Q: What is the target, and where does the binder sit on it?

A: The target is the UPF0145 protein IG193_00150, or possibly one domain of it. The binder, a nanobody, covers a largely hydrophobic patch of strands and the more polar helical surface beside it.

Q: These are the starting sequences, each numbered sequentially rather than by an antibody scheme.

Target: MIVTTTPSVPGYRVKRVIGVVTGMSIRTRGLLGRVAAGLEALVGGASSAYLSELKKAREEALNDLISSARALGANAVVGLDFETSEVLEGFIVVTATGTAVEVEPEQ

Binder: QLQLVESGGGLVQAGGSLRLSCTASGSADMMGWFRQGPGKEREFVAVILGGSGTTYYVDSVKGRFTISRDNAKNTLYLQMNSLKSEDTAVYYCAAFVARGRRVEDYWGKGTRVTVSS

Folding the sequences together gives this model.
């Protein structure tokens, strides 16, 4: 599965636009806060641990999006974008959004 | 407007089992179970991702609870085994839907689970 933030895939043309796809992941604010506070107090590494958890959350959302795109018959996703939202105080949702497409090689 | 209706709550002895159900009026990008115990804040129990079907659980329920989904019936389940008194709570079904760059959250009214010793 080709995944890109750009509207196109170099060397390929869009054969079919399938539709918008999303993927999600969740973290609790309490968990993120505890990880950051624990490392910050010890060695000042709180921002590194926090970033690691956010990276994991983005990877999970991306994998969820790819699974949805495959189920629709896509071989590529273009226009990938990530967003973080808070829902019901204390829950952080990471959303991946893109356009599922079928691409084919240019000659 | 997505609507969620939970069922299956009740009184059960410690060590027993219950199965919660949540019927949704439509599909969601992620669904899950949350709970609120007496005098406590609402906490995460389990979620299932709509695309991958990947599941996540709070540590205190791992190995005892199983979240599952029947996409054909738009129904979410929580199988709760080896129940403990600390599992006593109101259990809420939740659904999360991406609308543009925003996430909308939908909640049921909850179903009460009481675990007696």
């Amino acid at each position: 599965m080709i995944v890109t933030t750009t509207p196109s895939v170099p060397g390929y043309r869009v054969k079919r636009v399938i539709g918008v796809v999303t993927g999600m992941s969740i973290r609790t604010r309490g968990l993120l806060g505890r990880v950051a506070a624990g490392l910050e107090a010890l060695v000042g590494g709180a921002s590194s641990a926090y970033l690691s958890e956010l990276k994991k959350a983005r990877e999970e959302a991306l994998n969820d999006l790819i699974s949805s795109a495959r189920a629709l018959g896509a071989n590529a996703v273009v226009g990938l974008d990530f967003e973080t939202s808070e829902v019901l105080e204390g829950f952080i949702v990471v959303t991946a959004t893109g356009t599922a497409v079928e691409v084919e090689p240019e000659q | 407007q997505l609507q969620l209706v939970e069922s299956g709550g009740g009184l059960v002895q410690a060590g027993g089992s219950l199965r919660l159900s949540c019927t949704a009026s439509g599909s969601a990008d992620m669904m899950g179970w949350f709970r609120q115990g007496p005098g406590k804040e609402r906490e995460f129990v389990a979620v299932i991702l709509g695309g991958s079907g990947t599941t996540y659980y709070v540590d205190s329920v791992k190995g005892r609870f199983t979240i599952s989904r029947d996409n054909a019936k738009n129904t979410l389940y929580l199988q709760m085994n080896s129940l403990k008194s600390e599992d006593t709570a109101v259990y809420y079904c939740a659904a999360f839907v991406a609308r543009g760059r925003r996430v909308e959250d939908y909640w049921g009214k909850g179903t009460r689970v009481t675990v007696s010793s």

What kind of evidence is there?

A: The complexes are modeled and the binding outcomes are predicted from them, so neither is measured.

Q: The first trial is M30Y+G51R+V103N. What do the original residues touch, and how does it fare?

A: Binder Met30 and Val103 both lie against target Met24 and Val93, among other strand residues, while the Gly51 backbone hydrogen-bonds to target Asp64. The variant scores far below the start and has no reliable modeled placement. Crowding or lost hydrophobic contact could be responsible, but the replacements cannot be judged separately.

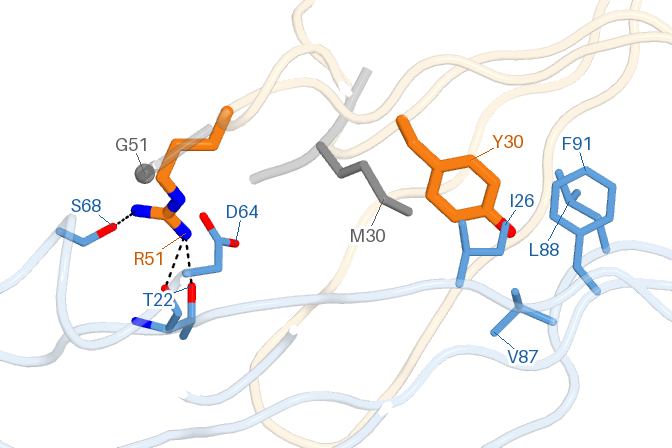
M30Y and G51R, with old side chains gray, new ones orange and target residues blue, including Ile26, Asp64 and Phe91. Each close-up shows one of several predicted models, with close polar atoms joined by dashes; the discussion ignores those that don't recur across predictions.

Q: What about D29N+V47T+G51Q?

A: Binder Asp29 hydrogen-bonds to target Thr22 and touches Met24, Val47 meets target Ile26, and Gly51 bonds to target Asp64. This ranks lower than the start. The Met24 and Ile26 contacts persist and Gln51 reaches target Ser68, but the hydrogen bonds to Thr22 and Asp64 disappear, which may account for the drop.

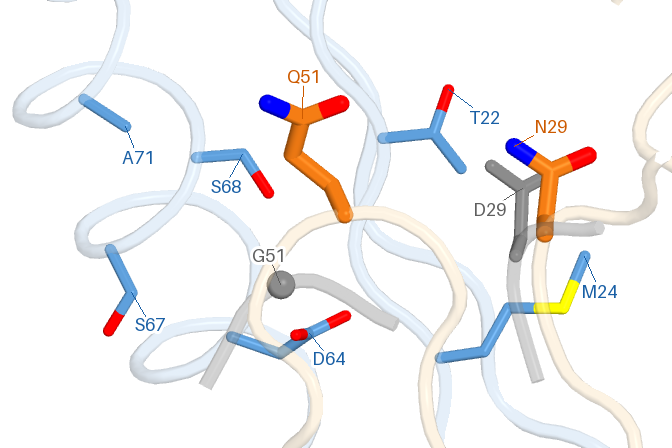
D29N and G51Q near target Thr22, Met24, Asp64 and Ser68.

Q: How does G51Y do alone?

A: Binder Gly51 engages target Asp64 through its backbone. The calculation strongly disfavors tyrosine here, and no dependable complex emerges. Glycine may allow a close approach or a loop shape that larger residues adopt less easily.

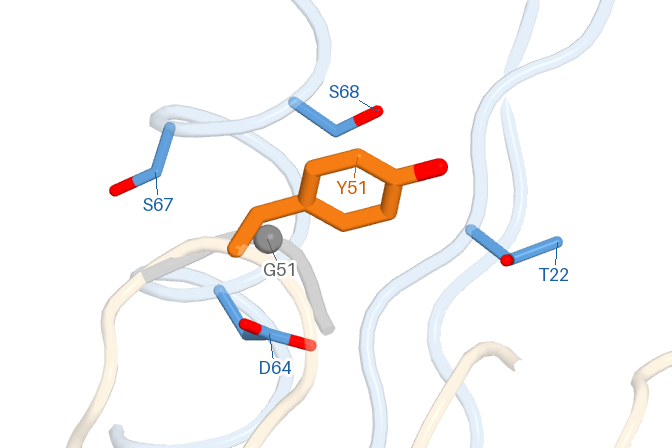
G51Y beside target Asp64, Ser67 and Ser68.

Q: And S52Q, next door?

A: Binder Ser52 hydrogen-bonds to target Asp64 with both backbone and side chain. By the model, the variant is far less likely to bind than the start. Its placement is uncertain, but glutamine is plausibly too long to reproduce serine's short-range bond.

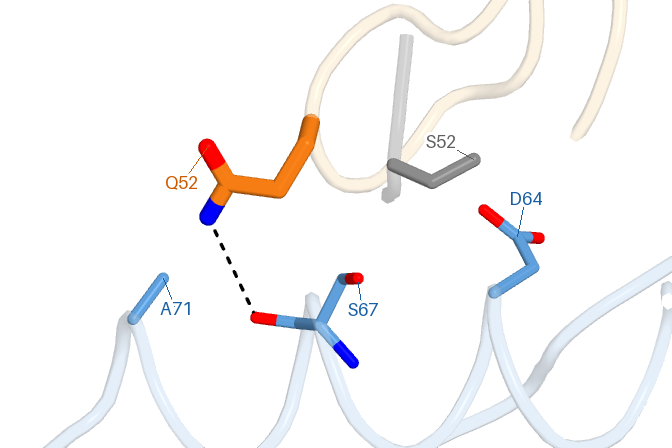
S52Q beside target Asp64, Ser67 and Ala71.

Q: What happens with G51Y+S52Q+F96W?

A: Binder Gly51 and Ser52 hold target Asp64, and Phe96 rests on target Met24 and Val87. The combination scores below the start, which remains the best design so far. The binder shifts but keeps its backbone bonds to Asp64. Tyr51 lies along target Ser67, Ser68 and Ala71, Gln52 bonds to Ser67, and Trp96 meets target Val87 and Leu88. The shift may accommodate the bulkier loop, making the loss milder than with G51Y or S52Q alone.

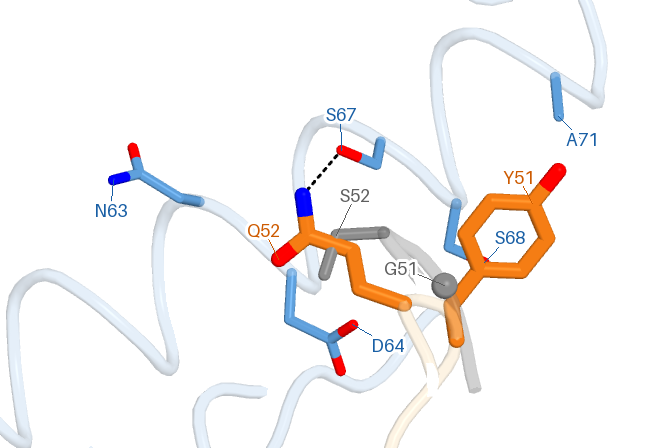
G51Y and S52Q with target Asp64, Ser67, Ser68 and Ala71.

Q: What does A98H do?

A: Binder Ala98 sits against target Thr22. Histidine ranks lower. It hydrogen-bonds to target Thr95, and the binder moves, gaining a salt bridge from its Arg42 to target Glu89. However, binder Asp29 loses its bond to Thr22, and Met30 leaves target Met24 and Val93. The new polar contacts apparently do not repay that displacement.

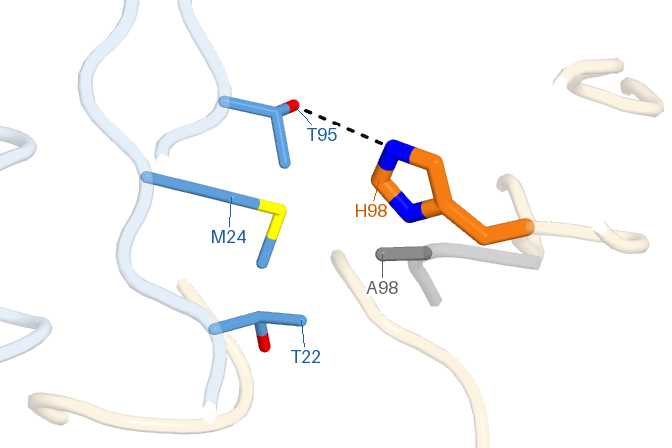
A98H among target Thr22, Met24 and Thr95.

Q: How about L49A?

A: Binder Leu49 touches target Met24 and Asp64. Alanine scores above the start, making this the best design so far. Ala49 keeps only the Asp64 contact. Binder Phe44 gains target Ile26, Thr54 gains target Glu60, and Tyr56 trades Glu60 for target Arg27, while binder Arg101 loses its salt bridge to target Asp81. A smaller side chain may let the neighboring surface settle more comfortably.

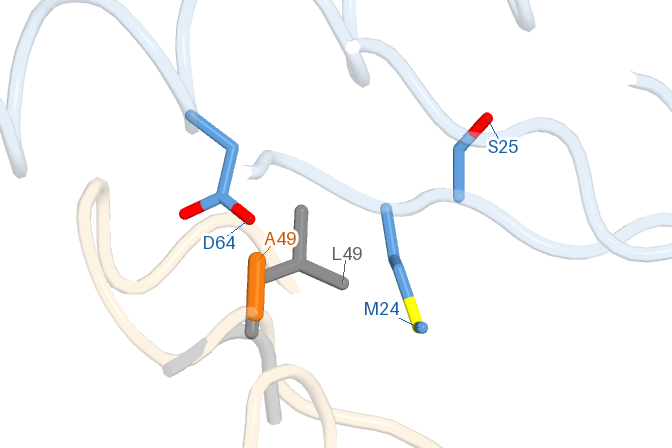
L49A next to target Met24, Ser25 and Asp64.

Q: Building on that design, what does A49K give?

A: Binder Ala49 contacts target Asp64. Lysine is disfavored by comparison, so alanine stays. Lys49 adds contact with target Ser25 and a salt bridge to Glu60, but binder Thr54 loses Glu60. Confining a long, charged side chain here may cost more than the salt bridge returns.

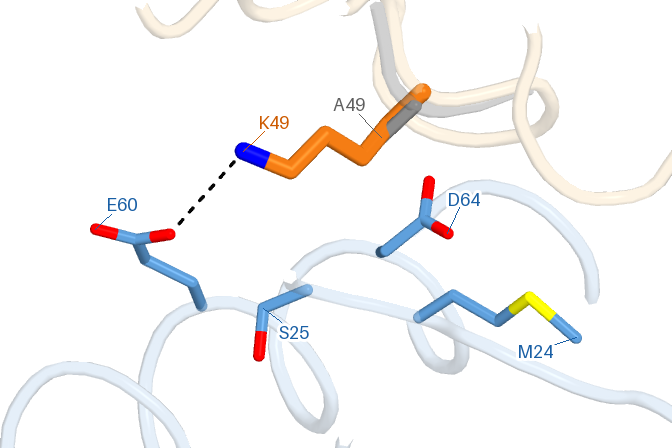
A49K with target Met24, Ser25, Glu60 and Asp64.

Q: And the trial with D29N+A49N+R101G?

A: Binder Asp29 bonds to target Thr22, Ala49 touches target Asp64, and Arg101 only grazes target Glu83 and Ser85. The result ranks far lower than the best design so far. Asn49 bonds to the backbone of target Met24, Asn29 lacks the Thr22 bond, and binder Thr54 again loses target Glu60. Polarity at position 49 or a loop loosened by glycine could matter, though neither is isolated.

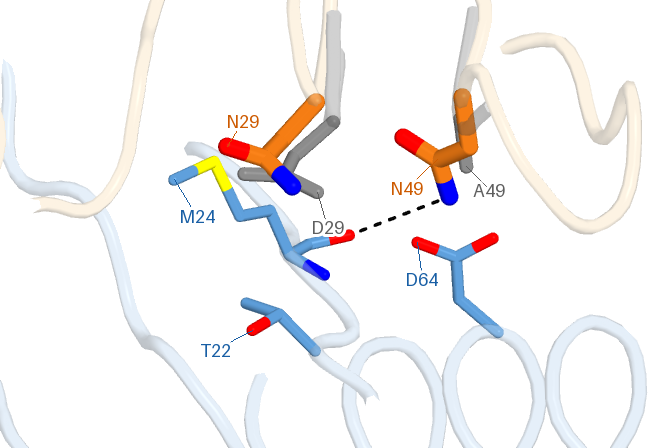
D29N and A49N near target Thr22, Met24 and Asp64.

Q: What comes of V103W?

A: Binder Val103 nestles among target Met24, Ser85, Val87 and Val93. With tryptophan, the model finds binding much less likely and gives no trustworthy arrangement. A space that suits valine is probably too tight for the double ring.

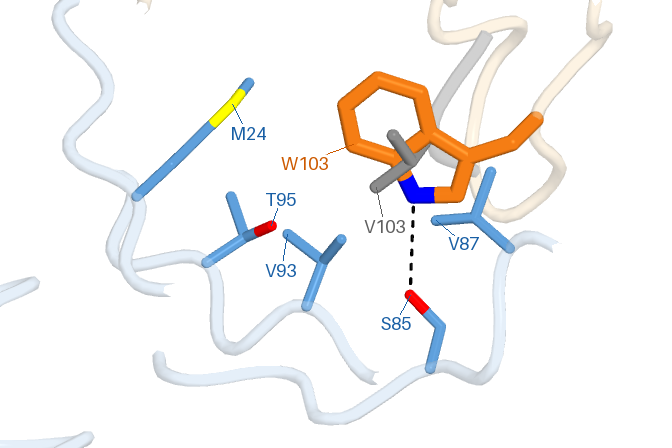
V103W among target Met24, Ser85, Val87 and Val93.

Q: How does G51Y fare with Ala49 in place?

A: Binder Gly51 still bonds to target Asp64. Tyrosine scores far below the best design so far. This time the model retains the backbone bond and lays the ring on target Ser67, Ser68 and Ala71, while binder Phe96 loses target Met24. These contacts do not readily explain so large a fall.

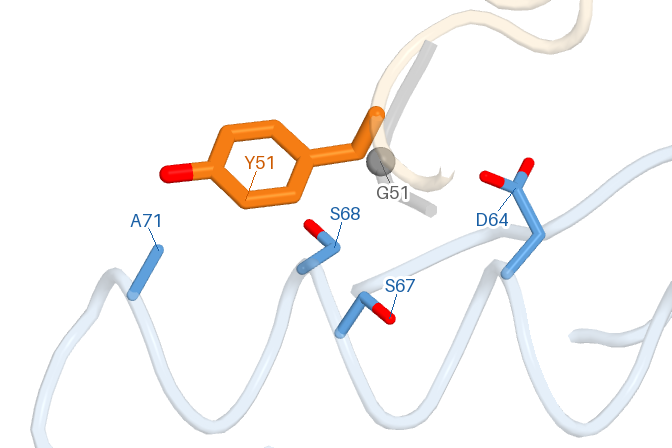
G51Y with target Asp64, Ser67, Ser68 and Ala71.

Q: What about G51K+V97A+R101F?

A: Besides the bond from Gly51 to target Asp64, these positions offer only faint contact: binder Val97 with target Met24, and Arg101 with target Glu83 and Ser85. The set is heavily disfavored, leaving no credible complex to inspect. Losing Gly51 is a reasonable suspect given earlier trials, though the other replacements may contribute.

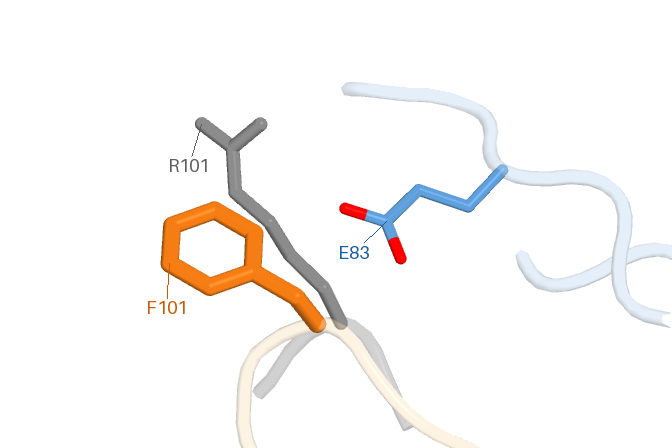
R101F near target Glu83.

Q: And G50Y+S52Y+V97A?

A: Binder Gly50 skims target Asp64, Ser52 touches it and bonds to it through the backbone, and Val97 brushes target Met24. This variant ranks far lower than the best design so far. Its position is unresolved, but two aromatic rings might overfill the loop facing the helix.

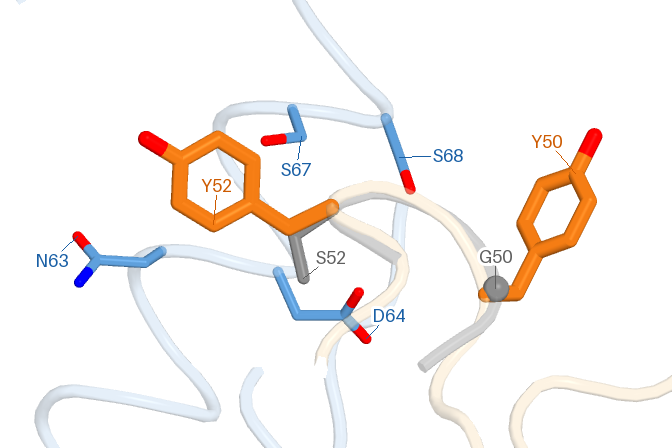
G50Y and S52Y near target Asn63, Asp64, Ser67 and Ser68.

Q: What does D29N+G50S+D105V do?

A: Binder Asp29 contacts target Thr22 and Met24, Gly50 skims target Asp64, and Asp105 lies against target Val87. The calculation favors this set, and all three replacements carry forward with Ala49. Val105 touches target Val87 and Leu88, Ser50 remains marginal, and Asn29 gives up the Thr22 bond. Binder Phe96 moves from Met24 to target Ile26 and Val93, which lose binder Phe44 and Met30, respectively. Removing a charge beside hydrophobic residues may help, but no single replacement can take the credit.

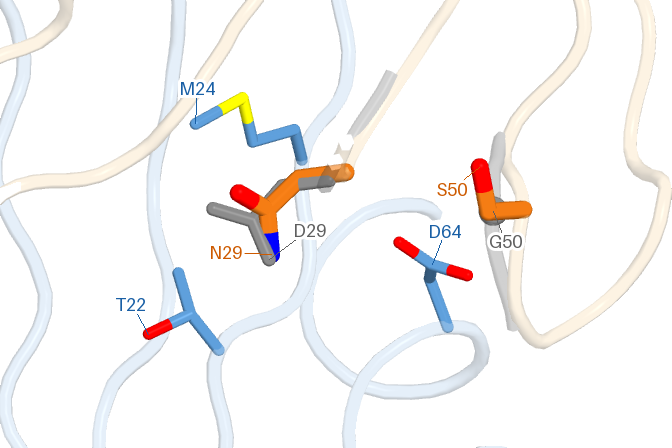
D29N and G50S near target Thr22, Met24 and Asp64.

Q: From there, how does A49V do?

A: Binder Ala49 reaches just target Asp64. Valine is more likely to bind, by the model, and is kept. It restores contact with target Met24, while binder Met30 gains target Phe91 and Phe44 regains target Ile26, although Thr54 loses target Glu60. Valine may fill the space without the longer reach of leucine or lysine.

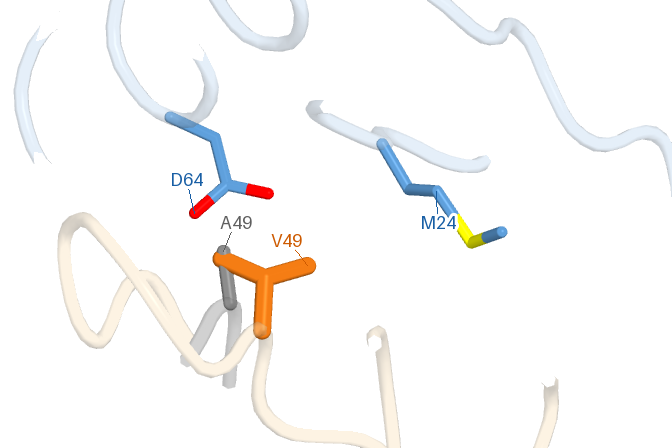
A49V beside target Met24 and Asp64.

Q: What about R101Y?

A: In the best design so far, binder Arg101 forms a salt bridge with target Glu83. Tyrosine scores about level and is not adopted. It makes only glancing contact with target Asp81 and Glu83, suggesting that the salt bridge adds little.

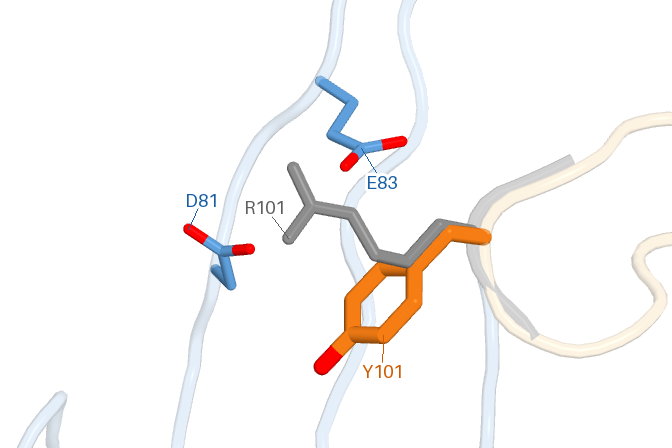
R101Y near target Asp81 and Glu83.

Q: Which design ranks highest overall?

A: The one carrying D29N+L49V+G50S+D105V, which scores far above the start and has a confidently modeled interface.

Its sequence is: QLQLVESGGGLVQAGGSLRLSCTASGSANMMGWFRQGPGKEREFVAVIVSGSGTTYYVDSVKGRFTISRDNAKNTLYLQMNSLKSEDTAVYYCAAFVARGRRVEVYWGKGTRVTVSS

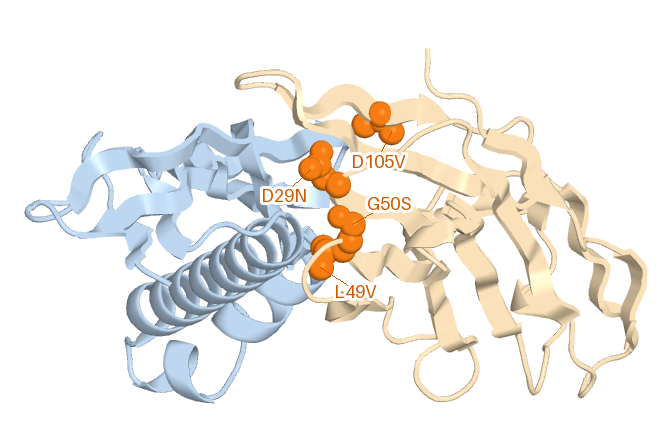
The whole final complex, with the target pale blue, the binder pale orange and side chains that differ from the start as orange spheres.

Q: So what does this target want from a binder?

A: The predictions favor hydrophobic cover for target Met24, Ile26, Val87, Leu88 and Phe91, supplied by binder Met30, Phe34, Phe44, Val47, Phe96, Val103 and Trp107. At the helix, they favor a compact loop, with binder Gly51 and Ser52 offering backbone hydrogen bonds to target Asp64 and a small hydrophobic residue, preferably valine, at position 49. Binder Tyr56 and Asp59 add polar links to target Glu60 and Arg34, respectively, though neither is varied. Asn29, Ser50 and Val105 in the binder are supported only as a group, and Val105 is not among the final design's main contacts.

The predictions argue against replacing binder Gly51, adding bulk at positions 52, 98 or 103, or putting lysine at 49. A new hydrogen bond or salt bridge is not enough in itself; the model appears to prefer side chains sized to the space available.